Student: What is the target?

Tutor: A pyridoxamine 5'-phosphate oxidase N-terminal domain-containing protein from Thermosporothrix, possibly just one domain of it. The site spans several strands and neighbouring loops, and the binder is a nanobody.

Student: The target sequence is MALQAFTAWVELKRENYICMITFRRNGEGVPTPVCFAEQDGVLYVGTDIRAGKLARVRETPRVSVAACRADGSVTGNYIEATARVLETPEEIYQAERAITLKYRFKRILLYRLLKGRRFWLQQPPEKRAYIAIEPLSY

The starting nanobody is DVQLQESGGGLVQAGGSLRLSCAASGSILSFAYTGWWRQAPGKEREFVARISNAGRTELADSVKGRFTISIDSAENTLALQMNRLKPEDTAVYYCFAIDSEQYWGQGTQVTVSS

Backbone model:
Amino acid sequence: MALQAFTAWVELKRENYICMITFRRNGEGVPTPVCFAEQDGVLYVGTDIRAGKLARVRETPRVSVAACRADGSVTGNYIEATARVLETPEEIYQAERAITLKYRFKRILLYRLLKGRRFWLQQPPEKRAYIAIEPLSY
Amino acid sequence: DVQLQESGGGLVQAGGSLRLSCAASGSILSFAYTGWWRQAPGKEREFVARISNAGRTELADSVKGRFTISIDSAENTLALQMNRLKPEDTAVYYCFAIDSEQYWGQGTQVTVSS
């Protein structure tokens, strides 16, 4: 089980999207399709600072992720993970750079999740936030 | 097109035990989480317990130490073992599952008499 979970985690780097499940205070799970980039076993997600997933991660860091299509329909197995909101400028820069590099030639994929809203990377830095996701121990 | 069906509800005296089961039309382990919510008369639906596809559990504070959630992968069923039941546990209990969406069963009545 642990080896298969680690292999599945590493293979996520090739996916365009993951569905991330976060939890509200009352226990309700909220599935959200997101763009992400992998670096050194960590998945980085960028979002608007006002996004509900930030508050949910701060409240309940335990999350689950699975490969999915842009509409959120899952195409792989869920893997349990822990998430944290990035606070330091160095970590934020690293996450932003990783995402920018991944979608450099595939900007249409970013816009498919936004459905006409502004791409969050075009907002001022103080209105952008990033989440780091790591698999739970194997 | 996920279908969830609860069973095992009923009437029990305070201090007694009851075991709820939930059968799913697809593999329970294909969901990120499965679990139980409940709704008492006049109250909002409240979280009771969930279990991940890796077996990690979370229970509401009001039931910790009394309830146990588990998956029987051979039978493809989710179970909730409820011990030391109290009248306050009286509610309709709903099985739920989460993948890219949330799915709910029709509910089963649990009544705990004093």

How should I read the results?

Tutor: All structures and binding effects here are computed, not measured. Numbering runs sequentially along each chain, without an antibody scheme. Mutations are always in the nanobody, and each candidate is built on the current lead and compared with it.

Student: Should p.Ser100Leu, in CDR3, be avoided?

Tutor: Yes, predicted binding drops sharply. Ser100 only brushes the target's Cys19, Pro31 and the loop around Val74. With leucine, no reliable binding arrangement emerges, perhaps because the space is too tight. The starting design stays.

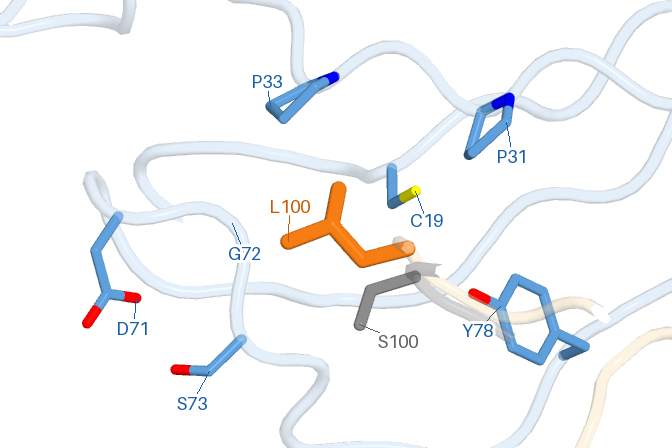
p.Ser100Leu near the target's Cys19, Pro31 and Ser73, with the old side chain gray, the new one orange and target residues blue. Here and below, any dashes link polar atoms that lie close in one sampled model; only those that persist from model to model count as bonds in the text.

Student: Would p.Ser30Trp in CDR1, with p.Ser100Ala and p.Glu101Arg in CDR3, be an upgrade?

Tutor: Yes, a predicted upgrade, and all three carry forward. Ser30 hardly reaches the target's Tyr78, whereas tryptophan's broad ring lies against Val74, Thr75 and Gly76. Positions 100 and 101 remain marginal contacts. The added packing is a plausible cause, though it isn't tested alone.

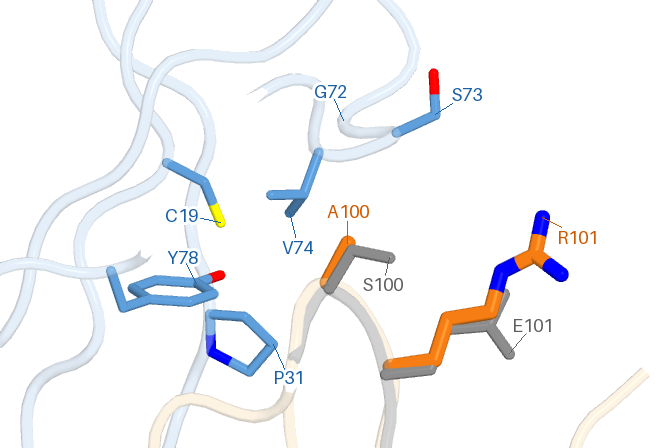
p.Ser100Ala and p.Glu101Arg near the target's Pro31, Val74 and Tyr78.

Student: With p.Ala32Tyr in CDR1, plus p.Ile98Ala and p.Ala100Ser in CDR3, is the binder stronger or weaker?

Tutor: Much weaker in the prediction, with no dependable pose. In the current lead, Ala32 rests on the target's Tyr78, and Ile98 on Ile21, Gly29 and Pro31. Tyrosine may crowd the first spot while alanine hollows out the second, but the effects can't be separated.

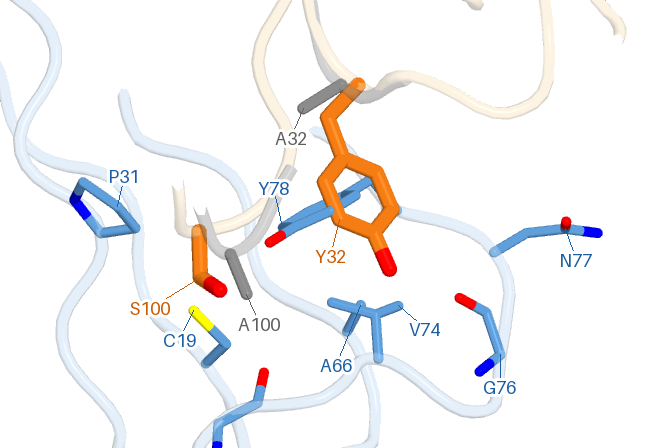
p.Ala32Tyr and p.Ala100Ser overlaid on the current lead's pose, near the target's Pro31, Val74 and Tyr78.

Student: Should I avoid p.Asp99Gly in CDR3?

Tutor: No, it boosts predicted binding and joins the current lead. Position 99 hydrogen-bonds to the target's Tyr78 through its own backbone, so glycine keeps that bond. Nothing is gained, and the binder's Ile98 loses contact with Gly29, so the contacts don't explain the improvement. Shedding a charge at the interface may help.

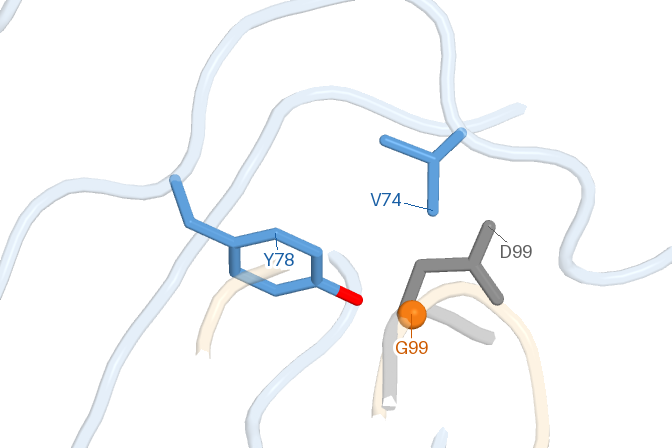
p.Asp99Gly beside the target's Val74 and Tyr78.

Student: Suppose someone swaps in p.Trp30Ser, p.Gly99Asp and p.Ala100Ser. Is that an upgrade?

Tutor: No, a predicted downgrade. Trp30 covers the target's Val74 through Asn77, and serine gives up that patch. Asp99 leans on Tyr78 and Ile98 regains Gly29, apparently without making up the difference. These reversions stay out.

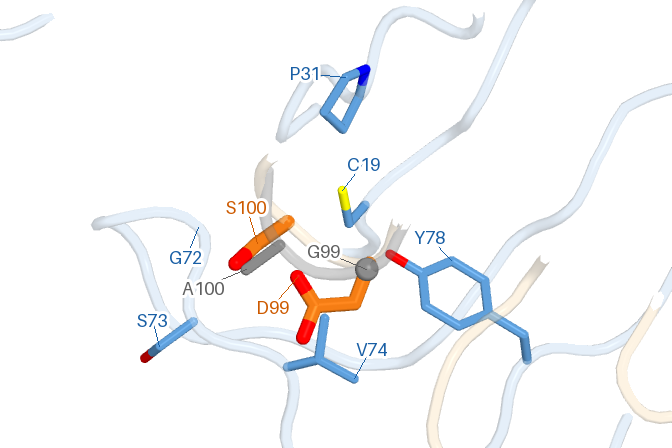
p.Gly99Asp and p.Ala100Ser near the target's Ser73, Val74 and Tyr78.

Student: Would p.Ala32Gly with p.Ala100Ser bind more strongly or more weakly?

Tutor: More strongly, by prediction, and this becomes the current lead. Gly32 largely gives up alanine's contact with the target's Tyr78, while Ser100 now hydrogen-bonds to the backbone of Val74. The binder's Tyr33 also gains Ile21, and Ile98 recovers Gly29. Removing a methyl may let the loops settle closer, though neither mutation can take sole credit.

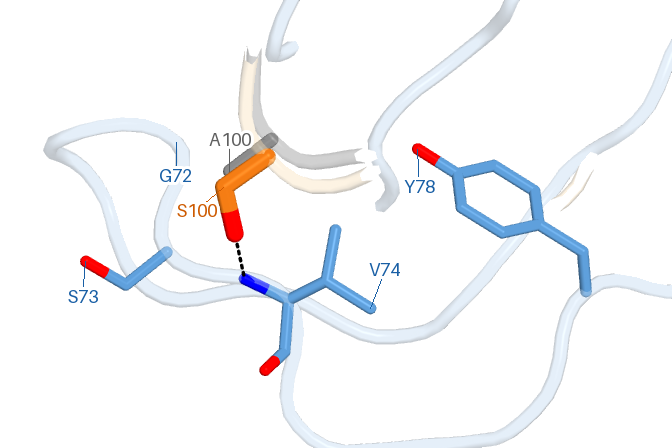
p.Ala100Ser beside the target's Gly72, Ser73, Val74 and Tyr78.

Student: Is p.Gly99Gln one to avoid?

Tutor: Yes, modelled binding falls, so glycine stays. Glutamine keeps the backbone bond to the target's Tyr78 and adds packing on Val74. However, the binder's Trp30 loses Val74, and Tyr33 loses its packing on Ser64. The new side chain seems to gain its contact at its neighbours' expense.

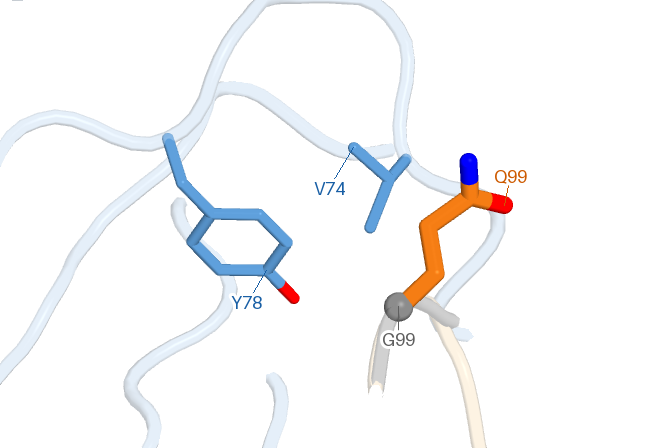
p.Gly99Gln beside the target's Val74 and Tyr78.

Student: Would p.Ser52Lys with p.Arg56Ile, both in CDR2, be an upgrade?

Tutor: No, a large predicted downgrade, leaving no trustworthy pose. In the current lead, Ser52 hydrogen-bonds to the target's Glu80, and Arg56 forms a salt bridge with it despite the like charge of the target's Arg62 nearby. Isoleucine cannot form that bridge, and lysine, though positive, may be too long for serine's place.

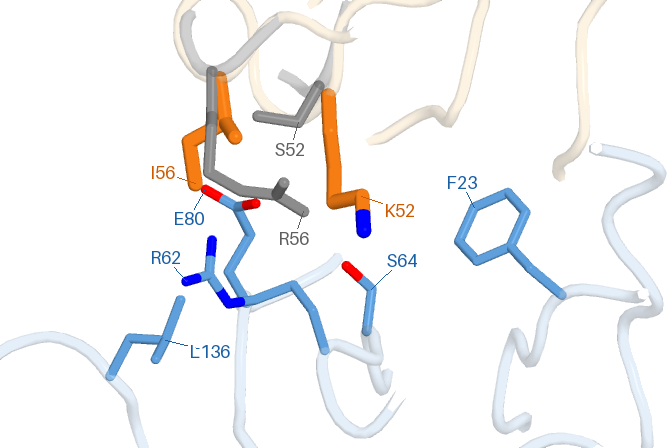
p.Ser52Lys and p.Arg56Ile overlaid on the current lead's pose, near the target's Arg62, Ser64 and Glu80.

Student: If p.Arg50Gly in CDR2 is paired with p.Gly99Arg, is the result stronger or weaker?

Tutor: Far weaker, as computed. Arg50 lies against the target's Phe23 and hydrogen-bonds to the Gly27 backbone, while glycine holds no lasting contact. Arg99 adds bonds to the backbones of Val74 and Gly76, and the binder's Phe47 and Ala54 pick up contacts. But Trp30 loses Val74, and Tyr33 loses Ile21 and its bond to Ser64. New hydrogen bonds apparently don't offset the disruption.

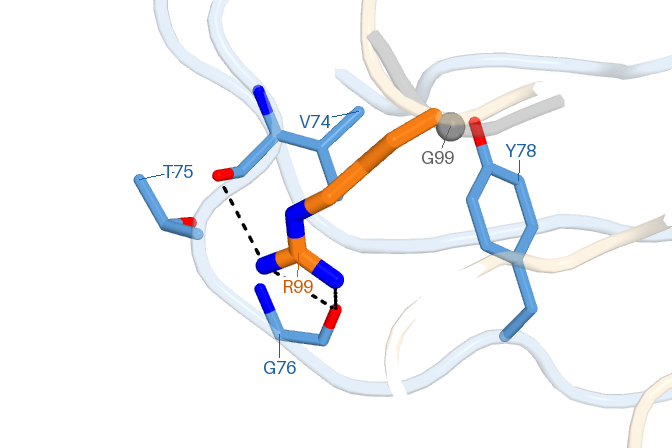
p.Gly99Arg beside the target's Val74, Thr75, Gly76 and Tyr78.

Student: Should p.Gln102Leu, in CDR3, be avoided?

Tutor: Yes, predicted binding drops steeply, and no convincing complex forms. Gln102 packs against the target's Glu28 and hydrogen-bonds to both it and the Gly29 backbone. Leucine is similar in size but can make neither bond, which suggests the polar amide matters.

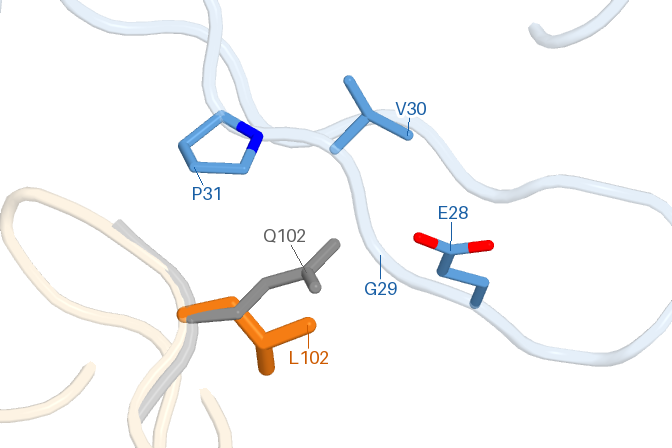
p.Gln102Leu overlaid on the current lead's pose, near the target's Glu28, Gly29, Val30 and Pro31.

Student: Suppose p.Phe31Trp in CDR1 goes in with p.Ser52Lys and p.Arg56Val. An upgrade?

Tutor: No, a major predicted downgrade, without a settled pose. Phe31 only grazes the target's Tyr78, while Ser52 and Arg56 both hold Glu80. Losing that pair again is the likelier cause, so this says little about the tryptophan.

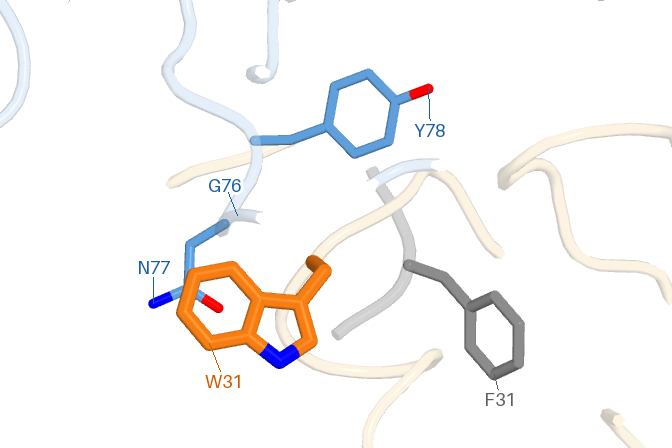
p.Phe31Trp overlaid on the current lead's pose, near the target's Gly76, Asn77 and Tyr78.

Student: Does p.Ser100Thr make a stronger or weaker binder?

Tutor: Neither; predicted binding is comparable, and serine stays. Threonine also carries a hydroxyl, keeps the bond to the target's Val74 backbone and adds packing on Ser73. There seems to be room for an extra methyl, but no clear reward.

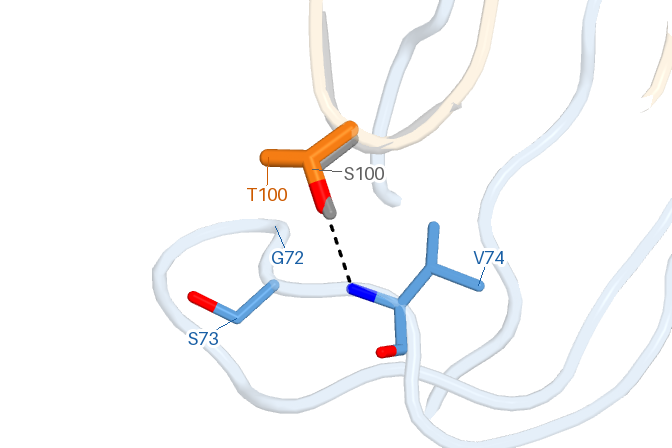
p.Ser100Thr beside the target's Gly72, Ser73 and Val74.

Student: Should I avoid p.Tyr33Thr in CDR1 together with p.Arg56Glu?

Tutor: Yes, computed binding falls heavily, and the pose becomes uncertain. Tyr33 sits against the target's Ile21, Phe23 and Ser64, hydrogen-bonding to the last. Threonine is probably too short to do that, and Glu56 would face Glu80 with a like charge instead of a salt bridge. Either could be responsible.

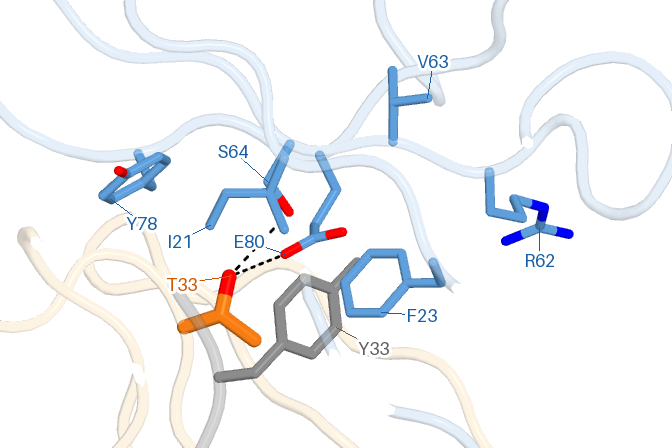
p.Tyr33Thr overlaid on the current lead's pose, near the target's Ile21, Phe23 and Ser64.

Student: Would p.Tyr33Trp with p.Gly99Asp be an upgrade?

Tutor: No, a severe predicted downgrade, with no reliable placement. Tryptophan is aromatic but bulkier, and lacks tyrosine's hydroxyl for the target's Ser64. Aspartate also undoes a helpful mutation beside Tyr78. Earlier designs dock with Asp99, so I suspect the tryptophan, although it isn't isolated.

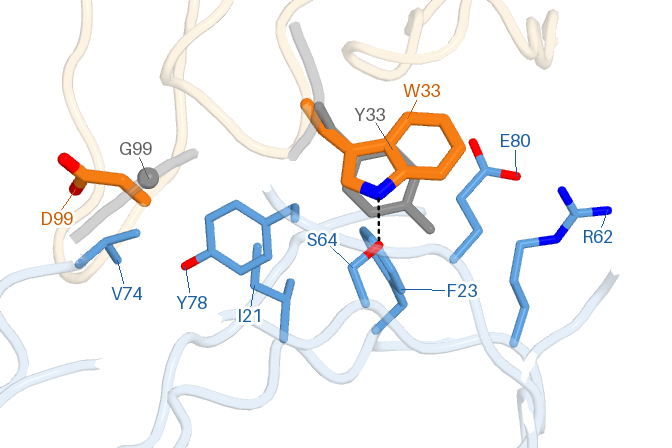
p.Tyr33Trp and p.Gly99Asp overlaid on the current lead's pose, near the target's Phe23, Ser64 and Tyr78.

Student: With p.Phe31Trp and p.Arg50Leu, would you call the binder stronger or weaker?

Tutor: Much weaker in the model, which finds no credible pose. Leucine might still touch the target's Phe23, but its side chain cannot replace Arg50's bond to Gly27. The bulkier ring at position 31, where phenylalanine scarcely meets Tyr78, could also contribute.

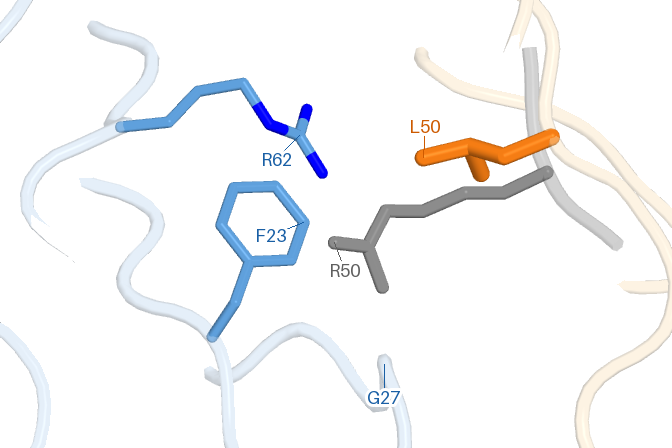
p.Arg50Leu overlaid on the current lead's pose, near the target's Phe23, Gly27 and Arg62.

Student: Which design is best overall?

Tutor: The one carrying p.Ser30Trp, p.Ala32Gly, p.Asp99Gly and p.Glu101Arg, with serine restored at position 100. It is predicted to bind far better than the start, with a confidently modelled interface. Its sequence is DVQLQESGGGLVQAGGSLRLSCAASGSILWFGYTGWWRQAPGKEREFVARISNAGRTELADSVKGRFTISIDSAENTLALQMNRLKPEDTAVYYCFAIGSRQYWGQGTQVTVSS

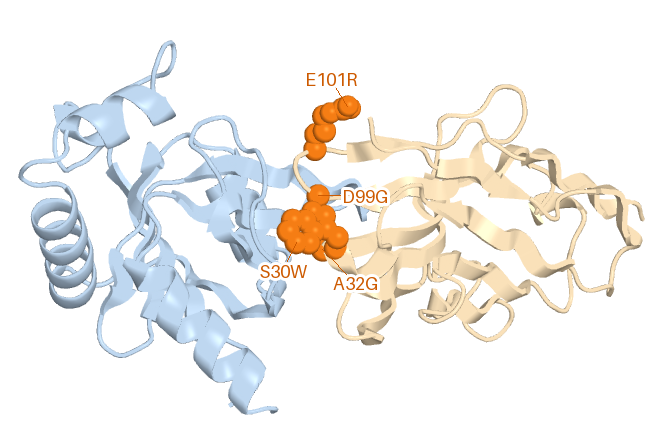
The final complex, with the target pale blue, the binder pale orange and side chains that differ from the start as orange spheres.

Student: So what does this target want from a binder?

Tutor: The predictions favor a broad aromatic at binder position 30, over the target's Val74 to Asn77, and Tyr33 against Ile21, Phe23 and Ser64. Hydrophobic Ile98 covers Ile21, Gly29 and Pro31, while framework Trp37 and Phe47 meet the target around Gly27, though those two are never varied.

They also favor keeping the binder's polar contacts: Arg50 to Gly27, Ser52 and Arg56 to Glu80, Asn53 to the Tyr78 backbone, and Gln102 to Glu28 and Gly29. Beside the target's Val74 and Tyr78, small residues do best, with glycine at binder positions 32 and 99 and serine or threonine at 100.

They argue against a side chain at 99, leucine at 100 and losing the amide at 102. Replacing Tyr33, Arg50, Ser52, Arg56 or Ile98 also looks risky, though that evidence comes only from combined mutations.